# A minibinder for a KhpB-family protein

The binder covers a mostly helical surface of an RNA-binding protein KhpB N-terminal domain-containing protein from Candidatus Cloacimonadota. Hydrophobic side chains lie exposed there, bordered by lysines and an arginine.

Target sequence: MSEEEYLIETGKSIEDAIQKAIKKLKCTQEEIEVEILEEKRKRNIFGLRSPTVTVKVTVKNELSKIKLIIENILSLMKIQGEVFQKKEGSANIITIYTAGYDGLLIGRGGKTLDALQYIVSKIARKSGINIPFYITVGNYKRPYNKSKNELQ

Starting binder: DYKVIAELLIFVALVGDDPEFEDDIDKALEAVVKYLDGDIDEEKALEILIFYSDIFIKKTKNPKKKAFLKKLKEIFEEELEKVKKKKKQ

A model of the two together, with the target as the first chain:
Amino acid sequence: MSEEEYLIETGKSIEDAIQKAIKKLKCTQEEIEVEILEEKRKRNIFGLRSPTVTVKVTVKNELSKIKLIIENILSLMKIQGEVFQKKEGSANIITIYTAGYDGLLIGRGGKTLDALQYIVSKIARKSGINIPFYITVGNYKRPYNKSKNELQ
Amino acid sequence: DYKVIAELLIFVALVGDDPEFEDDIDKALEAVVKYLDGDIDEEKALEILIFYSDIFIKKTKNPKKKAFLKKLKEIFEEELEKVKKKKKQ
């Protein structure tokens, strides 16, 4: 089975859980698929019911799946950042903005960014994602590139 | 699990500005790629990363970078021990 990129989220309702997932993924509701894993109804000491809903939110857009991969890596690197995606013709551009760590992610001559691009491309391909995409940080422009061939 | 990948990228960011390390960085990245392609398992990838950590520690003259690289190597060793324990179960 191909491993999907997904998020497990809980909330007071299905909509609450979805909104929490949407905020974390920084995507729209149209970019996700939702599976209800569990619905629990708890009574508090006053007899009021407070449902707890757990959902599996799967990103159905390939570019949003790549975004999630990048966000997971940044989180493990302890780097706070925002990841944005933009379609430019046949090219998919993913831009990372960090809170003071852009230079770290770029590295000398773009070496760190090139490593990130290479690794994320391999993870995406292993996950069945075959669209071309280009990762950059802030307003950094790599030296004149050979992007006439799509990145994969 | 992306933890090893994240630590490798921090590693690259710290030493990637030194051209003397460029080939060794590429080989460390290759170990992660081989793991992702299924050519080697996680245990082997970590062993290779620890090997290159030693090379970087020896090459680094800056005491602060050296101390950090030693700490990074310890993280790889801890992950390797977790992987070995899972195999024994």

The binder's first helix lies across the target's I69, I73, L76, M77, L104 and I119, while its second reaches K111, Y118, K122 and K126. All structures and binding effects here come from computation rather than measurement. Each mutant is built on, and compared with, the incumbent, meaning the best design so far.

## A13->Q and L36->E

Together, A13->Q and L36->E are predicted to make the binder bind worse. The mutant has no reliable docked arrangement. In the incumbent, A13 rests against the target's L104 and L36 against its I123. Both replacements bring polar groups to hydrophobic partners, so either could be responsible.

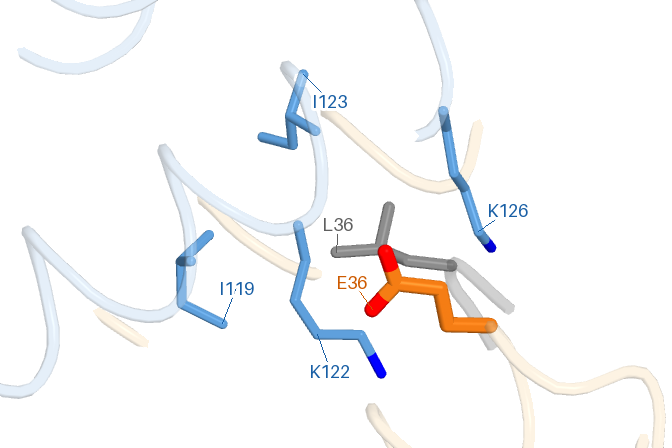
L36->E near the target's I119, K122, I123 and K126, with the old side chain gray, the new one orange and target residues blue. Each close-up shows one of several predicted models, with close polar atoms joined by dashes; the description keeps to bonds found in a majority of the models.

## L36->I

For L36->I, the model reports improved binding. Leucine touches the target's I123 and makes a backbone hydrogen bond to K126. Isoleucine gives up that bond but touches both I123 and K122. Its branched shape may fit better against the lysine's hydrocarbon stem. This mutant becomes the incumbent.

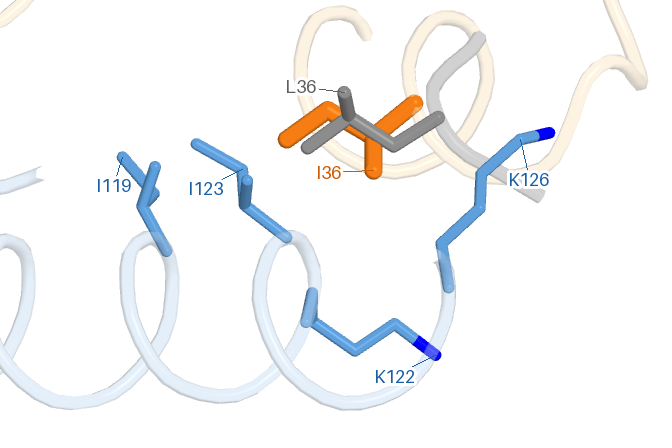
L36->I beside the target's I119, K122, I123 and K126.

## I10->H

With I10->H introduced, predicted affinity falls. Histidine keeps isoleucine's contact with the target's M77 and adds a hydrogen bond to its backbone. Elsewhere, binder A6 and P19 gain contacts, while I5 loses the target's I119. The new bond may not repay the cost of partly burying a polar ring. I10 stays.

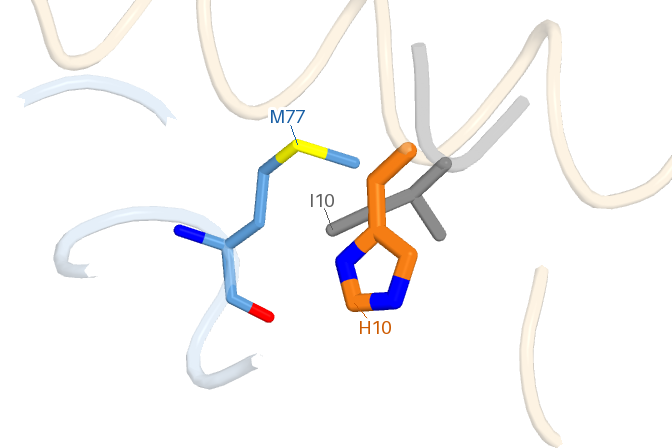
I10->H next to the target's M77.

## G16->A and D37->S

The modelled grip of the G16->A, D37->S mutant is far looser, and its placement is uncertain. Binder G16, in a loop, only grazes the target's R108, but the loop may need glycine's flexibility. Serine cannot reproduce the salt bridge from D37 to the target's K122. The two effects cannot be separated, and neither replacement is kept.

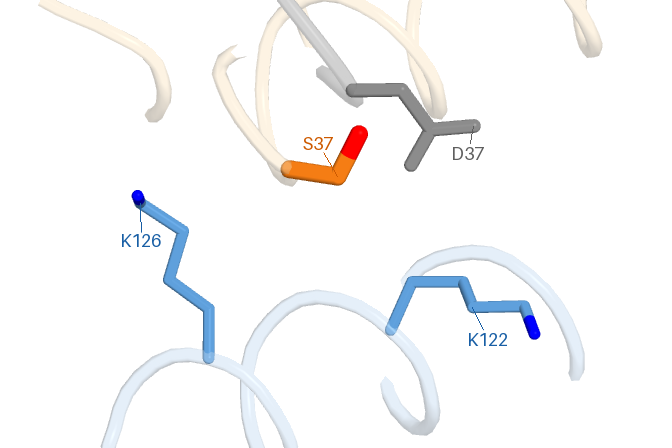
D37->S near the target's K122 and K126.

## Y2->H

The affinity of the Y2->H mutant is estimated to be far below the incumbent's. Tyrosine, at the start of the first helix, nestles among the target's I69, N72, I73 and I123. With histidine, no dependable complex emerges. The smaller, more polar ring probably suits this site poorly.

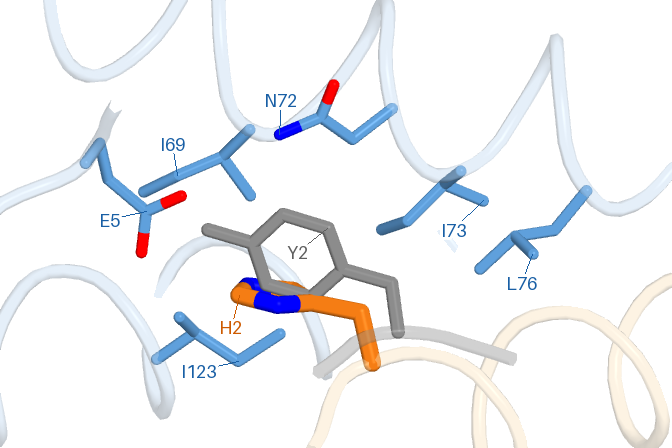
Y2->H among the target's E5, I69, N72, I73, L76 and I123.

## L29->Q and F68->R

If L29->Q and F68->R are built in, the target is expected to find the binder a tighter partner. Position 29, on the second helix, trades contact with the target's A115 for Y118, where glutamine can plausibly lie along the ring with its amide exposed. Position 68, on the fourth helix, has no lasting target contact either way. Binder K3 and L8 also gain the target's L76 and I119, respectively. Credit cannot be divided, and both replacements carry forward.

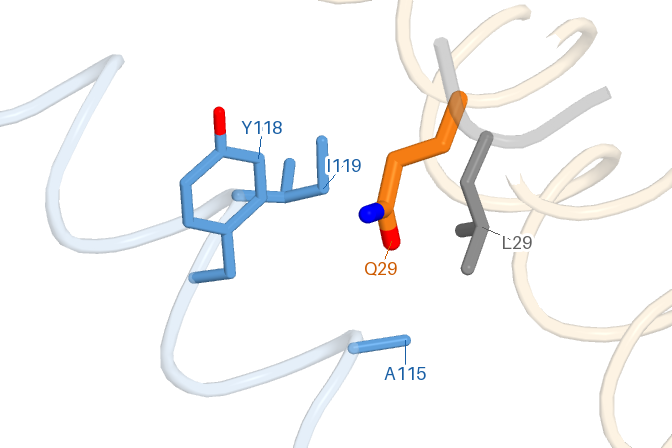
L29->Q beside the target's A115, Y118 and I119.

## L9->D and I36->Y

L9->D with I36->Y is predicted to make binding much worse, leaving no trustworthy arrangement to inspect. Binder L9 sits against the target's M77, A115 and L116, where a buried charge should be costly. Tyrosine may also be too bulky for the place I36 fills against the target's I119, K122 and I123. Either could explain the loss.

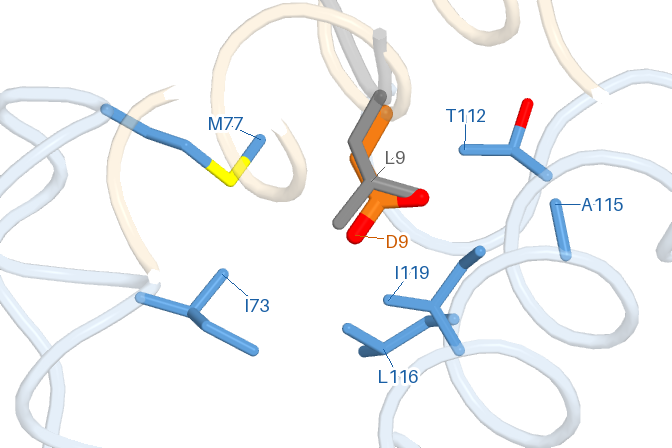
L9->D amid the target's I73, M77, T112, A115, L116 and I119.

## I5->Q

For I5->Q, the model reports severely impaired binding. Isoleucine touches the target's I73, I119 and I123, and glutamine loses I73. Binder K3, V12 and I36 also shed contacts, although L9 gains one. A polar amide among isoleucines probably finds nothing to replace the water it gives up.

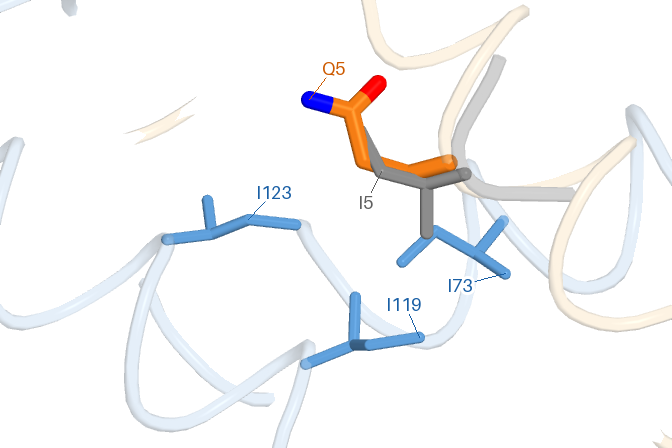
I5->Q facing the target's I73, I119 and I123.

## I5->A and L8->Y

With I5->A and L8->Y introduced, predicted affinity rises. Alanine loses the target's I73 and only brushes I119 and I123, but it buries no polar group. Tyrosine keeps leucine's contact with I119, which binder V32 now reaches too, while K3 loses the target's L76. Positions 5 and 8 are about a helical turn apart, so a larger residue at one may complement a smaller one at the other. The pair enters the incumbent.

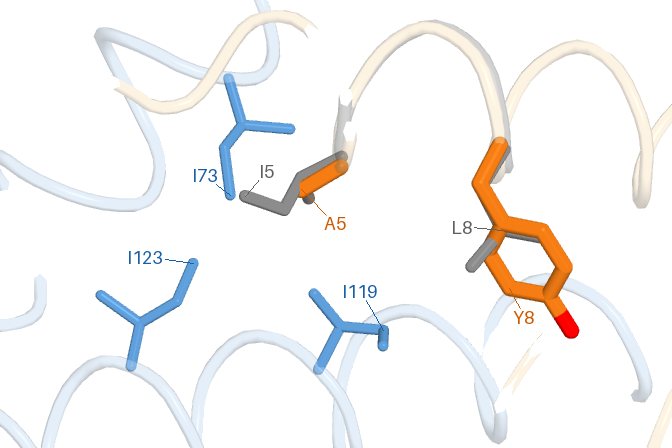
I5->A and L8->Y against the target's I73, I119 and I123.

## D1->W and D37->L

The computed grip of the D1->W, D37->L mutant is much looser. Tryptophan reaches the target's K126, whereas D1 has no stable contact, and position 37 keeps its backbone hydrogen bond to K126. These contacts do not explain the drop. Losing acidic groups near the target's lysines is one possibility.

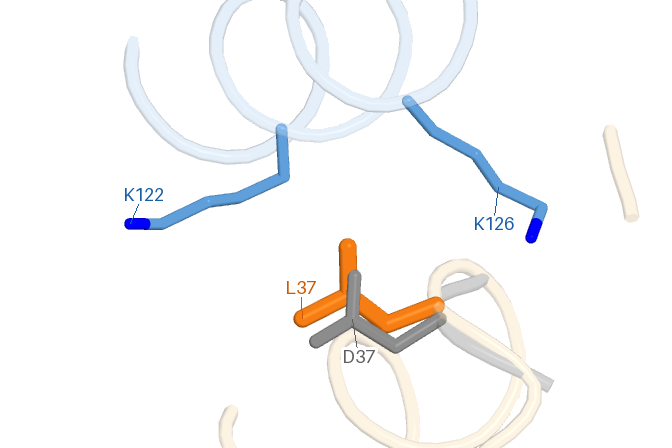
D37->L near the target's K122 and K126.

## Y2->A

The affinity of the Y2->A mutant is estimated to be much lower than the incumbent's. Alanine keeps only the target's N72, giving up I69, I73, I123 and a hydrogen bond to E5. Other contacts shift, including a new salt bridge from binder D1 to the target's K126, but apparently cannot compensate. A methyl group probably leaves too much of this site empty.

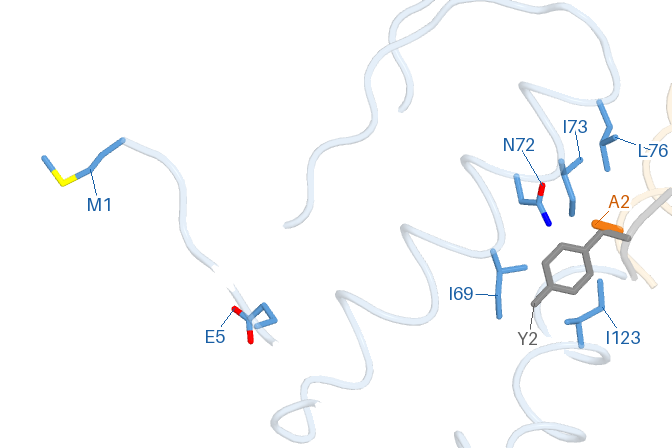
Y2->A with the target's M1, E5, I69, N72, I73, L76 and I123.

## A13->K and D37->K

Given A13->K and D37->K, the binder is expected to be a far looser partner, with no convincing docked position. Lysine 13 would crowd the spot where alanine meets the target's L104. Lysine 37 would put positive charge beside the target's K122 and K126. Both are plausible liabilities.

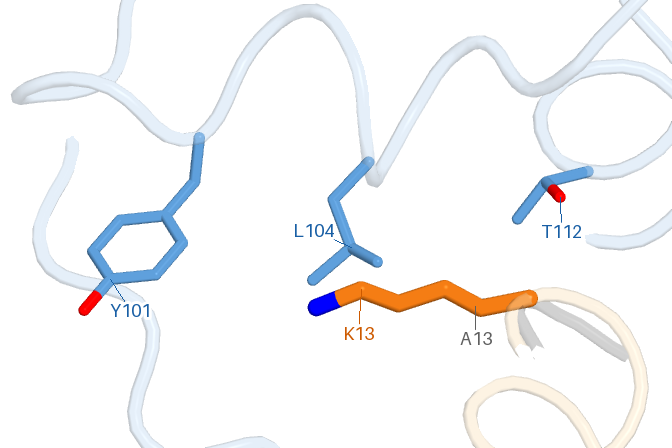
A13->K, laid onto the earlier design's pose, near the target's Y101, L104 and T112.

## A5->G and Y8->F

A5->G with Y8->F is predicted to weaken binding sharply. Glycine retains only a faint touch on the target's I119, phenylalanine loses tyrosine's steady contact there, and binder Y2 loses the target's I73. Glycine may also destabilize the helix, though the missing hydroxyl could matter too. A5 and Y8 remain.

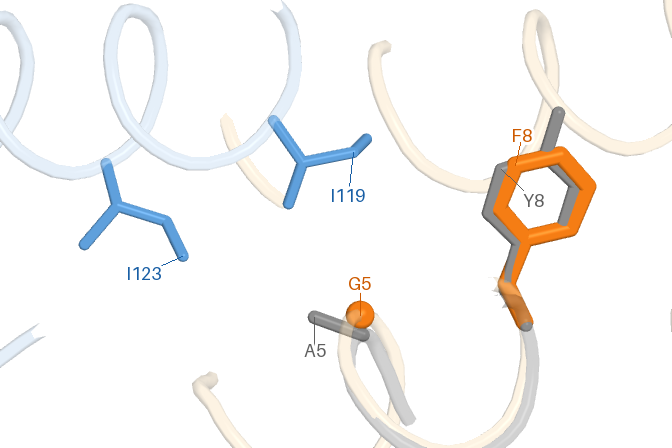
A5->G and Y8->F near the target's I119 and I123.

## I10->L and E22->Q

For I10->L with E22->Q, the model reports improved binding. Leucine keeps isoleucine's contact with the target's M77. Glutamine, on the second helix, reduces a salt bridge with the target's K111 to a slight touch, and binder V32 loses the target's I119. The contacts do not account for the gain, although leucine generally favors helices more than isoleucine does. Both replacements carry forward.

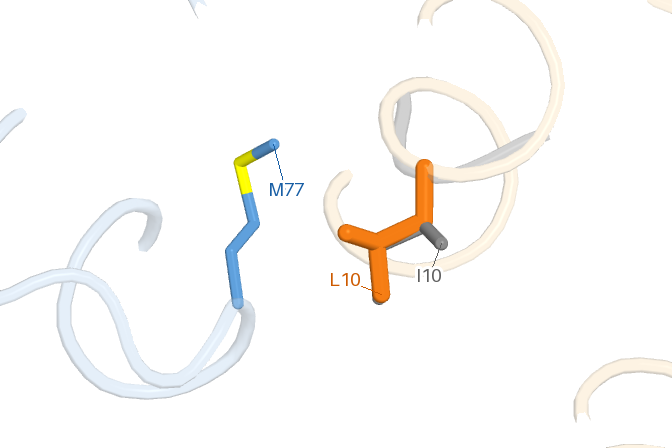
I10->L next to the target's M77.

## Y2->N and F56->L

With Y2->N and F56->L introduced, predicted affinity holds roughly steady. Asparagine loses the target's I69 and I123, but keeps N72 and I73 and forms a hydrogen bond to N72. That bond may offset the lost packing. Position 56, on the third helix, stays out of steady contact, though an indirect contribution is possible. The incumbent stands.

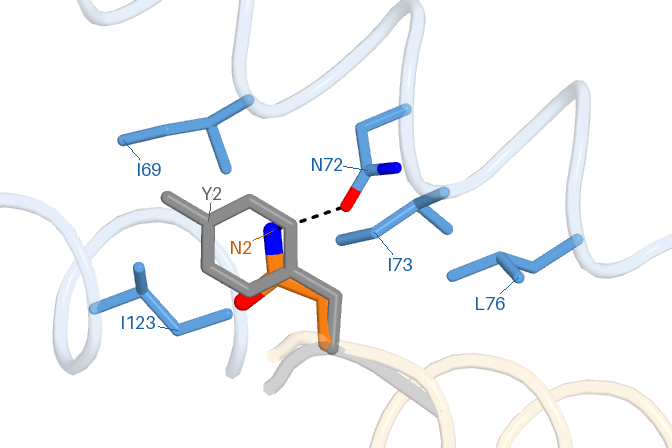
Y2->N among the target's I69, N72, I73, L76 and I123.

## The final design

The best design combines I5->A, L8->Y, I10->L, E22->Q, L29->Q, L36->I and F68->R. It is predicted to bind far better than the starting binder, with a confidently modelled interface.

Final binder: DYKVAAEYLLFVALVGDDPEFQDDIDKAQEAVVKYIDGDIDEEKALEILIFYSDIFIKKTKNPKKKARLKKLKEIFEEELEKVKKKKKQ

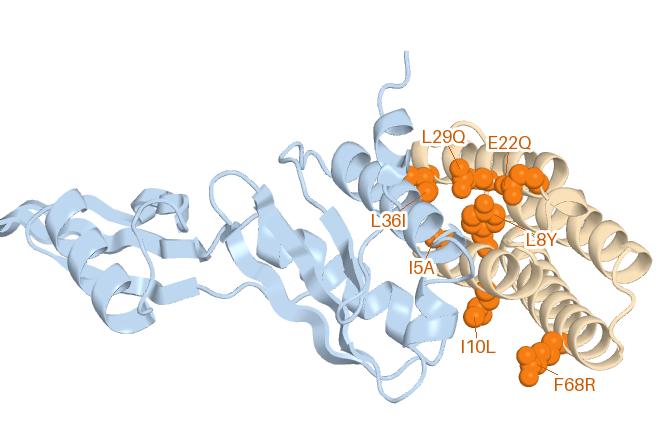
The final complex, with the target pale blue, the binder pale orange and side chains that differ from the start as orange spheres.

## What this target wants

The predictions favor a largely hydrophobic face on the binder's first helix: L9 against the target's M77, A115 and L116, L10 against M77, and small A13 against L104. Tyrosine 2 covers the target's I69, N72, I73 and I123. Histidine and alanine fare badly there, while asparagine appears tolerable alongside F56->L. A5 and Y8 are favored as a pair near the target's I119.

On the second helix, the predictions favor isoleucine at 36 against the target's I119, K122, I123 and K126, and accommodate Q29 against Y118. Aspartate looks worth keeping at 37, near the target's lysines, although every replacement there comes with a second change.

The predictions disfavor glutamine at 5 and histidine at 10. Less certainly, because the evidence comes from paired replacements, they discourage charge at 9, long polar side chains at 13, glycine at 5, alanine at 16, and glutamate or tyrosine at 36.